# Changing a minibinder against SlyA

The target was the transcriptional regulator SlyA from Betaproteobacteria.

Target sequence: MTQMPAPKTRKAAAASTPKPAVPAKLDFDLLPGLIGYQLRLTQLAIFGDFGHSLLDQAISPGRFGVLVLIGANPGMTQSRLALATQLDRSTMVAVIDQLEARHLVERRSAPNDRRSNALWLTEDGKKLLRAMKRRVRAHETHIAAALGDDDTARLIDMLARIRKHLQPKQAGQD

Starting minibinder sequence: MELPNDANLIDLFRFVYSYVKGDREKAAKYLDRYAENFGRLSPEARRMAERLKRAFEENDAFEVAEVVSLLLP

Modelled complex:
């Protein structure tokens, strides 16, 4: 819900007090018709709802995804996890440090390769992930209610098709 | 770059939720608190917090969304 007043013809550079004004009325021109514009704004709304629904967990959508991947792939290295999530190495180290400090994840390293720390959920991490999965499924149902089951499935498929079309060719297709 | 800790995440989520609902007074409150606490962690965190505040003040929802996505890996 936006509370924008009618647009003024020209915003005067007043010598008076600065005012954090929302423009009275904006012409968004072509923007609402762009897939990327709609996707970015939709993502923002979903992030807000996700965070609000899961405040007591203090877990971002990205950190939830990391816990999911570690749980499904015990012993996965930080390097492979960074690749799978498209996060740079330093960001992934910081994420794992925070999860380890909360006793949700543990690092194990092979004697021969300290750069290949393997990741495992702790028992507390498994418990938290199970609880979060239930809440995330409920959250997904809530946002999908605007569309219904069939349209939700179609949307997910259409988004996947756009991503595939825009990806570089896979190895072996060169 | 420094990532939000648990307390920072809560304020960031409350900011985003309030912003999307159009409650600019609450959004500003949570954003100020977020920026104060997160911005002290490093020069990079300060720059990101300031970028978010500017996007909010200008009501540039696309830029708000972009900065938030960088803060929630």
């Amino acid at each position: 819900m936006t509370q924008m007043p009618a647009p003024k013809t020209r915003k005067a550079a007043a010598a008076s007090t600065p005012k954090p004004a929302v423009p009275a009325k904006l012409d968004f021109d072509l923007l609402p018709g762009l897939i990327g514009y709609q996707l970015r704004l939709t993502q923002l709304a979903i992030f807000g709802d996700f965070g609000h629904s899961l405040l007591d967990q203090a877990i971002s959508p990205g950190r939830f995804g990391v816990l999911v991947l570690i749980g499904a792939n015990p012993g996965m290295t930080q390097s492979r996890l960074a690749l799978a999530t498209q996060l740079d190495r330093s960001t992934m180290v910081a994420v794992i440090d925070q999860l380890e400090a909360r006793h949700l994840v543990e690092r194990r390293s092979a004697p021969n390769d300290r750069r290949s720390n393997a990741l495992w959920l702790t028992e507390d991490g498994k418990k938290l992930l199970r609880a979060m999965k239930r809440r995330v499924r409920a959250h997904e149902t809530h946002i999908a209610a605007a569309l219904g089951d069939d349209d939700t499935a179609r949307l997910i498929d259409m988004l996947a098709r756009i991503r595939k079309h825009l990806q570089p060719k896979q190895a072996g297709q060169d | 770059m420094e990532l939000p800790n648990d307390a920072n995440l809560i304020d960031l989520f409350r900011f985003v939720y309030s912003y999307v609902k159009g409650d600019r007074e609450k959004a500003a409150k949570y954003l100020d608190r977020y920026a104060e606490n997160f911005g002290r962690l490093s020069p990079e965190a300060r720059r990101m917090a300031e970028r978010l505040k500017r996007a909010f003040e200008e009501n540039d929802a696309f830029e708000v969304a972009e900065v938030v996505s960088l803060l929630l890996p």

All structures and binding effects described here were computed, not measured.

## F13Q and P73V

Evaluating F13Q with P73V suggested better predicted binding than for the starting design. In the binder's first helix, Phe13 had rested against target Gly51, Leu55, Ser60 and Pro61. Gln13 kept the Gly51 contact and hydrogen-bonded to the backbone of target Ile59, which a phenyl ring cannot do. At the binder's C-terminus, Val73 retained proline's contacts with target Leu87 and Thr91 and added a backbone hydrogen bond to Ser60. Either bond may have helped. This mutant became the parent, the best design so far and the basis for further changes.

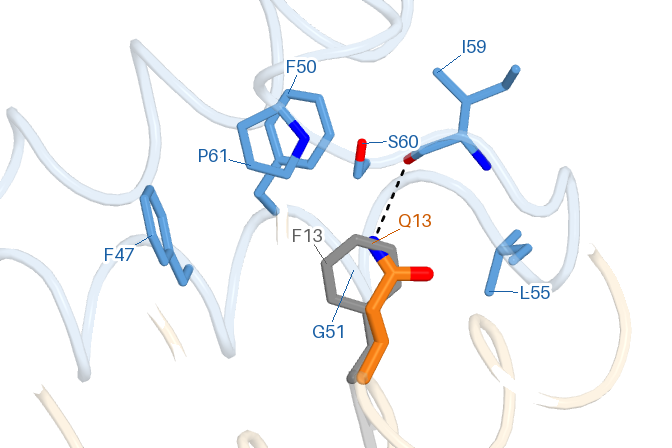
F13Q is shown near target Gly51, Leu55, Ile59 and Pro61, with the old side chain gray, the new one orange and target residues blue. Throughout, dashed lines are the polar contacts of just the one model drawn; some don't hold up in repeat predictions, and the text doesn't count them.

## Y34F

The mutant carrying Y34F was predicted to be a tighter binder than the parent. The change removed a hydroxyl from the binder's second helix, but neither ring had a lasting contact with the target, so the contacts did not explain the gain. Phe34 was carried forward.

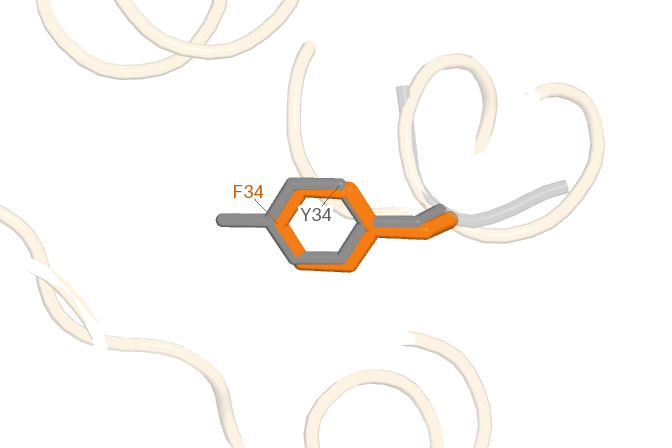
Y34F is shown, with no target residue close enough to draw.

## Q13M and A65W

Together, Q13M and A65W greatly destabilized the modelled complex. Binder Met13 reached target Leu55 but gave up the hydrogen bond to Ile59. In the binder's fourth helix, Trp65 kept alanine's contacts with target Arg40 and Leu44, reached Phe47 and hydrogen-bonded to Gln43. However, binder Val16 and Val68 lost their hold on target Leu44, suggesting that the large indole crowded its neighbours. Neither change was kept.

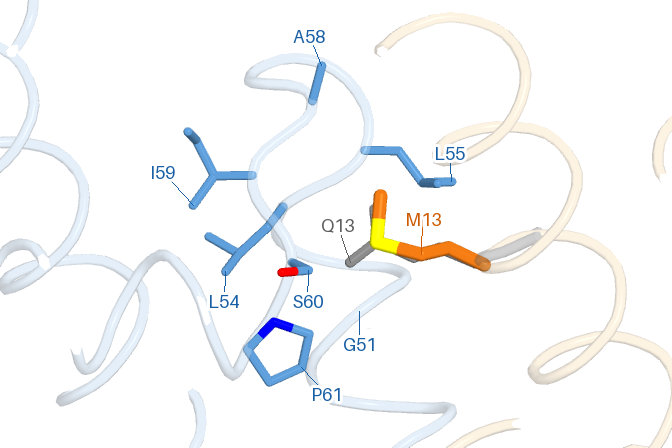
Q13M is shown near target Gly51, Leu55 and Ile59.

## N59Y and E66D

Taken as a pair, N59Y and E66D appeared to disfavor binding in the prediction. In a binder loop, Asn59 had only grazed target Val22, whereas Tyr59 lay against Pro20 and hydrogen-bonded to its backbone. In the fourth helix, the shorter Asp66 preserved glutamate's salt bridge to target Arg40. These contacts left the decline unexplained, and the parent stayed.

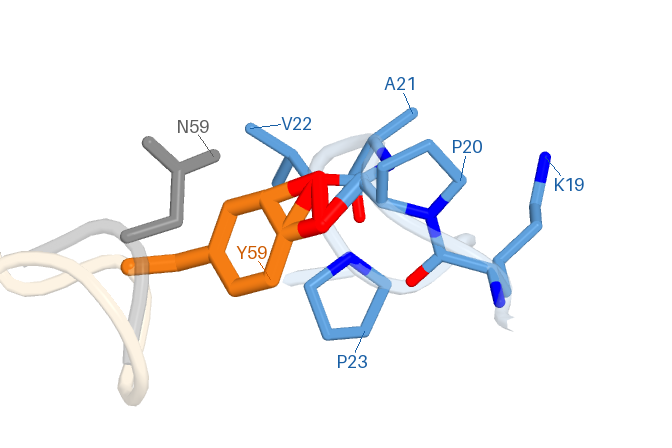
N59Y is shown near target Lys19, Pro20 and Val22.

## L9Y and S69Y

Carrying L9Y and S69Y, the binder was expected to attach far less firmly. In its first helix, Tyr9 kept leucine's contacts with target Ala58, Ile59 and Ser60 and added hydrogen bonds to that loop's backbone. In its fourth, Tyr69 traded serine's hydrogen bond to target Arg40 for packing against Arg40 and Gln43. The binder shifted and its Gln13 lost the bond to target Ile59, perhaps because the rings needed too much room. Both changes were dropped.

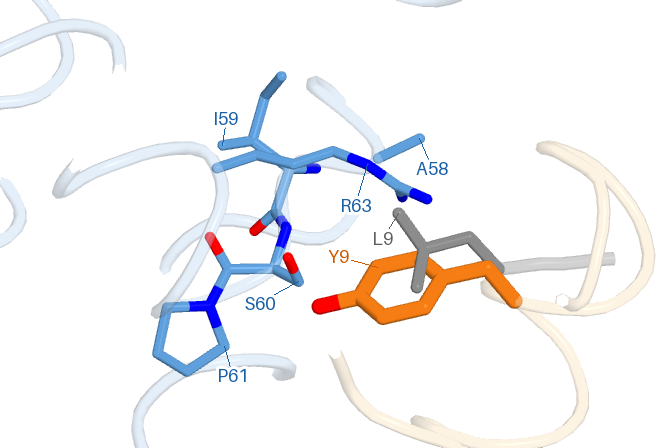
L9Y is shown near target Ala58, Ile59 and Ser60.

## R24F

For R24F, binding was expected to hold about level. Arg24, in the binder's second helix, had no persistent target partner, and Phe24 merely brushed target Pro20. Contacts gained elsewhere, including a hydrogen bond from binder Asp32 to target Thr17, brought no clear benefit. The parent kept Arg24.

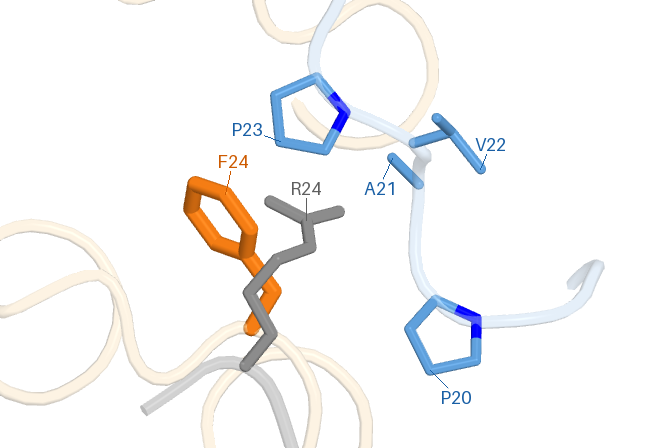
R24F is shown near target Pro20, Ala21 and Val22.

## R24W and E66W

Assessing R24W with E66W pointed to poorer predicted binding. Binder Trp24 settled against target Pro20, a contact arginine had lacked. Binder Trp66 still lay beside target Arg40 but, being uncharged, could not keep the salt bridge. Losing that charge pair plausibly outweighed the new packing, though the changes were not separated. The mutant was set aside.

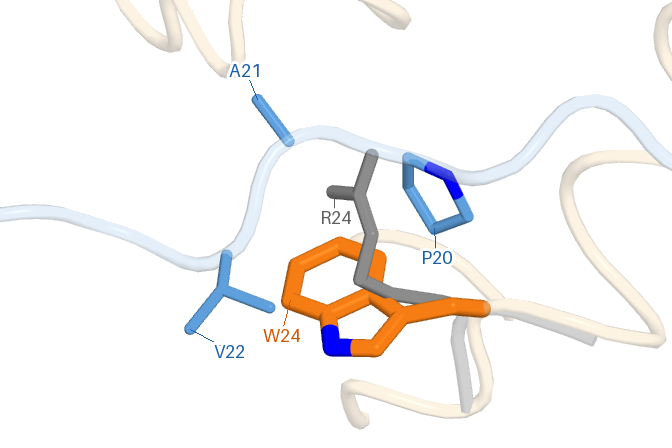
R24W is shown near target Pro20, Ala21 and Val22.

## L9F and A61W

With L9F and A61W, the resulting binder was modelled as far looser than the parent. Binder Phe9 touched the same target loop residues as leucine had. In the fourth helix, Trp61 pressed against target Leu41 and Leu44, which alanine had only skimmed. Meanwhile, binder Leu3 left target Val95, binder Asp6 left target Ala58, and binder Gln13 lost its backbone partner. Added bulk may have disturbed the wider fit, and neither change was retained.

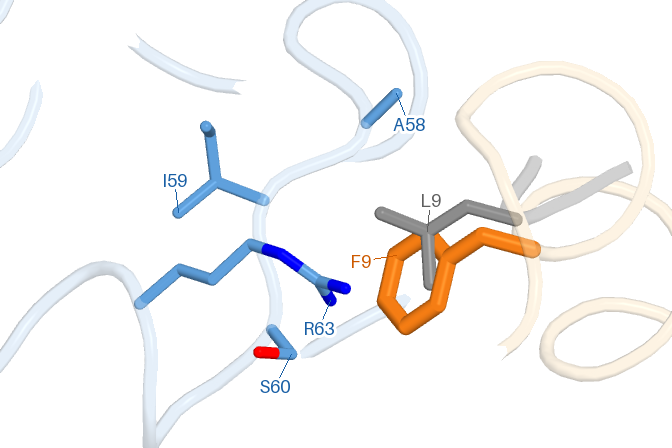
L9F is shown near target Ala58, Ile59, Ser60 and Arg63.

## Q13F

The reversion Q13F destabilized the computed complex. Binder Phe13 regained target Leu55 and Pro61 but lost the hydrogen bond to Ile59, while binder Leu9 lost contact with target Ala58 and Ile59. This single change isolated position 13: glutamine was preferred, probably because a slim, polar side chain suited the backbone of the target loop. Gln13 stayed.

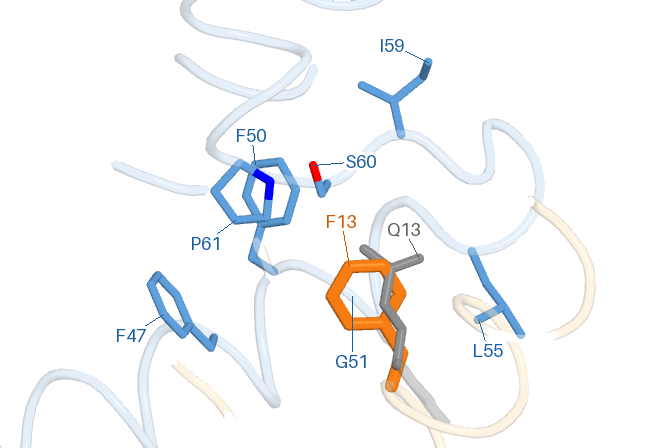
Q13F is shown near target Gly51, Leu55, Ile59 and Pro61.

## Y17K and E58Y

In combination, Y17K and E58Y appeared to strongly disfavor predicted binding. In the binder's first helix, Tyr17 had covered target Gly48 and His52. Lys17 still touched Gly48 and hydrogen-bonded to His52, but the binder moved, and its Leu9 and Ile10 slipped off target Ala58. Binder position 58, in the third helix, had no regular target contact before or after. Losing the flat ring at position 17 was therefore a plausible but unproven cause. The parent was unchanged.

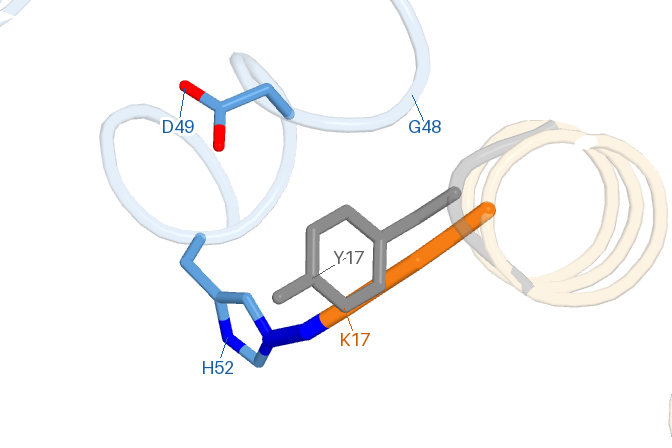
Y17K is shown near target Gly48, Asp49 and His52.

## L9F, R24N, F56W and E58Q

Bearing L9F, R24N, F56W and E58Q, the binder was predicted to attach much less firmly. Its Phe9 additionally reached target Phe47. Among previously unengaged binder positions, Asn24 grazed target Pro20, Trp56 in the third helix leaned on that proline, and Gln58 remained free. The binder shifted, and its Gln13 switched backbone partners from target Ile59 to Gly48. This echoed the other mutants with a ring at position 9, although each had included further changes. All four changes were discarded.

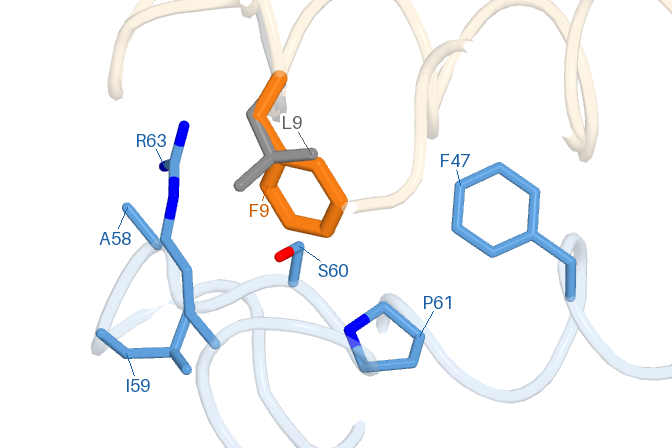
L9F is shown near target Phe47, Ala58, Ile59 and Ser60.

## R24F and F62L

For R24F with F62L, binding was expected to rise. In the binder's fourth helix, Leu62 kept phenylalanine's contacts with target Tyr37 and Arg40 and added Leu41, perhaps because a branched side chain fitted better there. Binder Phe24 now rested on target Lys19 and Pro20, and binder Asp32 engaged target Ser16 and the Thr17 backbone. Since R24F alone had been neutral, the gain probably came from F62L or from the pairing. This mutant became the parent.

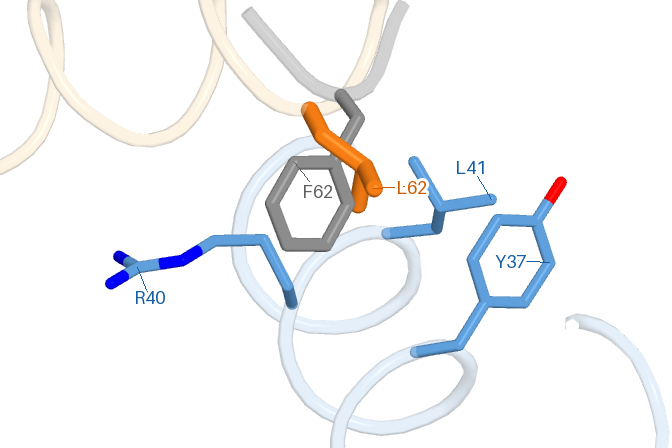
F62L is shown near target Tyr37, Arg40 and Leu41.

## N5D and F24R

Evaluating N5D with F24R suggested poorer computed binding. Position 5, in the binder's opening loop, only brushed target Gln98 in either form. Binder Arg24 gave up the ring's contacts with target Lys19 and Pro20, and binder Asp32 lost target Ser16 and Thr17. Releasing this N-terminal stretch of the target may have been the cost, though the new charge at position 5 could also have mattered. Neither change was kept.

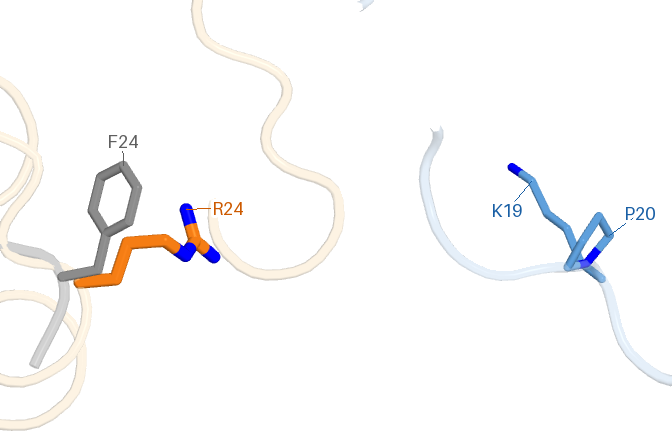
F24R is shown near target Lys19 and Pro20.

## L12Y, Q13F, F24R and A28G

The mutant combining L12Y, Q13F, F24R and A28G was predicted to be a much looser binder. Its Tyr12, like the first-helix leucine it replaced, found no stable target partner. Its Phe13 lost the bond to target Ile59, its Arg24 left target Lys19 and Pro20, and its Gly28 lost alanine's faint contact with target Thr17. Q13F had already been unfavorable alone, and flexible glycine may also have weakened the second helix. The parent stayed.

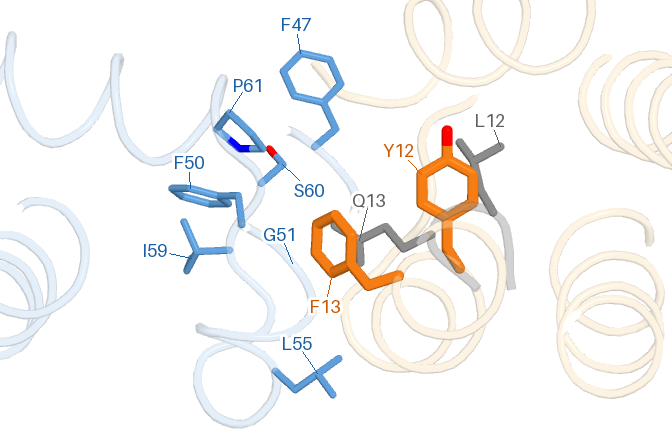
Q13F and L12Y are shown with target Phe47, Gly51, Ile59 and Pro61.

## N8E, N37A, E66D and L72N

Jointly, N8E, N37A, E66D and L72N stabilized the modelled complex. Binder positions 8 and 37, in the first and second helices, remained outside the interface, and Asp66 maintained the salt bridge to target Arg40. In the binder's tail, Asn72 kept leucine's contact with target Phe47 but lost those with Ser60, Pro61 and Gly62. Elsewhere, binder Asp6 formed a salt bridge with target Arg63 and binder Leu12 met target Phe47, although binder Gln13 lost its bond to target Ile59.

Glutamate and alanine generally suit helices better than asparagine does, which may have helped, but no single change could be credited. All four entered the parent.

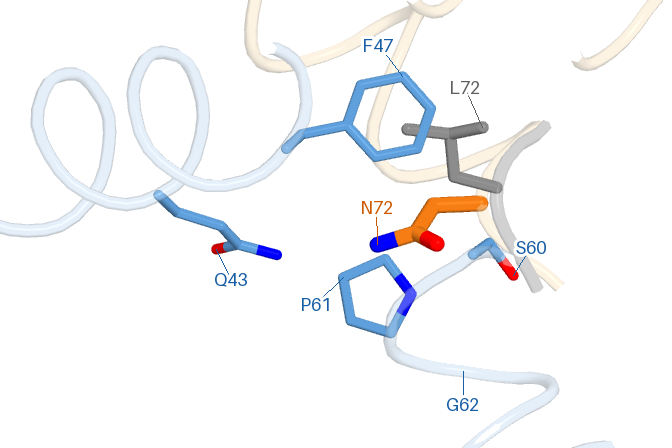
L72N is shown near target Phe47, Ser60, Pro61 and Gly62.

## F24Y

On its own, F24Y appeared roughly neutral for predicted binding. Binder Tyr24 did not sustain phenylalanine's contacts with target Lys19 and Pro20, while binder Tyr17 gained a hydrogen bond to target His52. Either these effects offset each other or the lost packing was worth little. Phe24 remained.

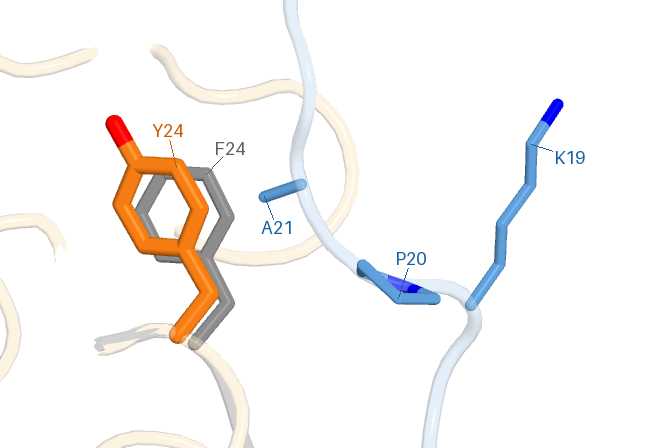
F24Y is shown near target Lys19, Pro20 and Ala21.

## F38Y and R40K

With F38Y and R40K in its second helix, the binder was expected to attach more firmly. Neither position made a sustained target contact before or after, so any effect was presumably indirect. Binder Gln13 recovered its bond to target Ile59, and binder Leu3 and Leu9 gained target Gln98 and Phe47, respectively, while contacts with target Arg63, including the salt bridge, were lost. Both changes were kept.

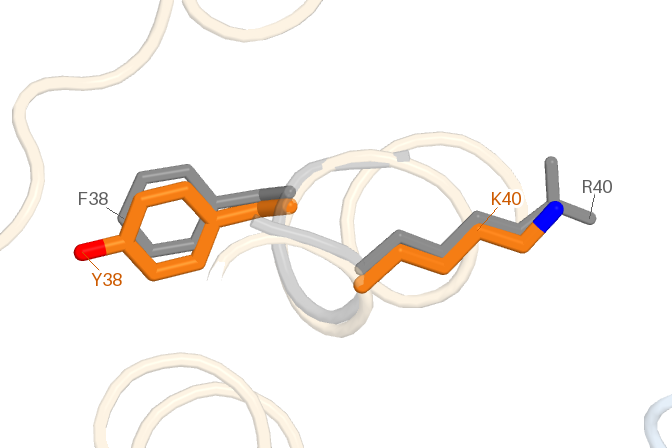
The binder changes F38Y and R40K are shown, with no target residue close enough to draw.

## The resulting design

That mutant was the best overall, with a confidently modelled interface and far better predicted binding than the start. It carried N8E, F13Q, R24F, Y34F, N37A, F38Y, R40K, F62L, E66D, L72N and P73V.

Final sequence: MELPNDAELIDLQRFVYSYVKGDFEKAAKYLDRFAEAYGKLSPEARRMAERLKRAFEENDALEVADVVSLLNV

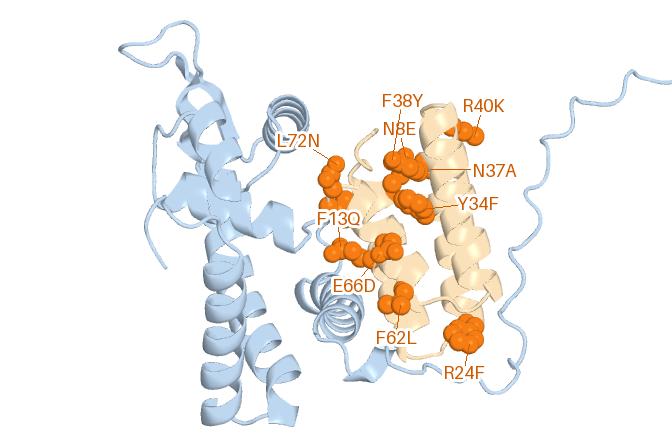
The whole final complex is shown with the target pale blue, the binder pale orange and side chains that differ from the start as orange spheres.

## What SlyA wants from a binder

The predictions favored modest hydrophobic side chains over target Leu41, Leu44 and Phe47, supplied by binder Leu9, Leu12, Val16, Leu62, Val64, Ala65 and Val68. Beside them, the ring of binder Tyr17 covered target Gly48 and His52. At binder position 13, glutamine was preferred to phenylalanine, although its hydrogen bond to target Ile59 was not present in every improved mutant.

Around this core, the favored design paired charges: an acidic side chain at binder position 66 with target Arg40, binder Asp6 with target Arg102, and binder Arg14 with target Asp56. Binder Phe24 and Asp32 met the target's N-terminal stretch, though tyrosine served about as well at position 24. Conservative changes away from the interface, in the second helix, also improved the predictions.

The predictions argued against aromatic bulk at binder positions 9, 61, 65 and 69, and against removing the ring at 17 or the charge at 66, with the caution that each was tested only alongside other changes. New local contacts often came with losses elsewhere, so the favored side chains were those that let the whole binder stay well seated.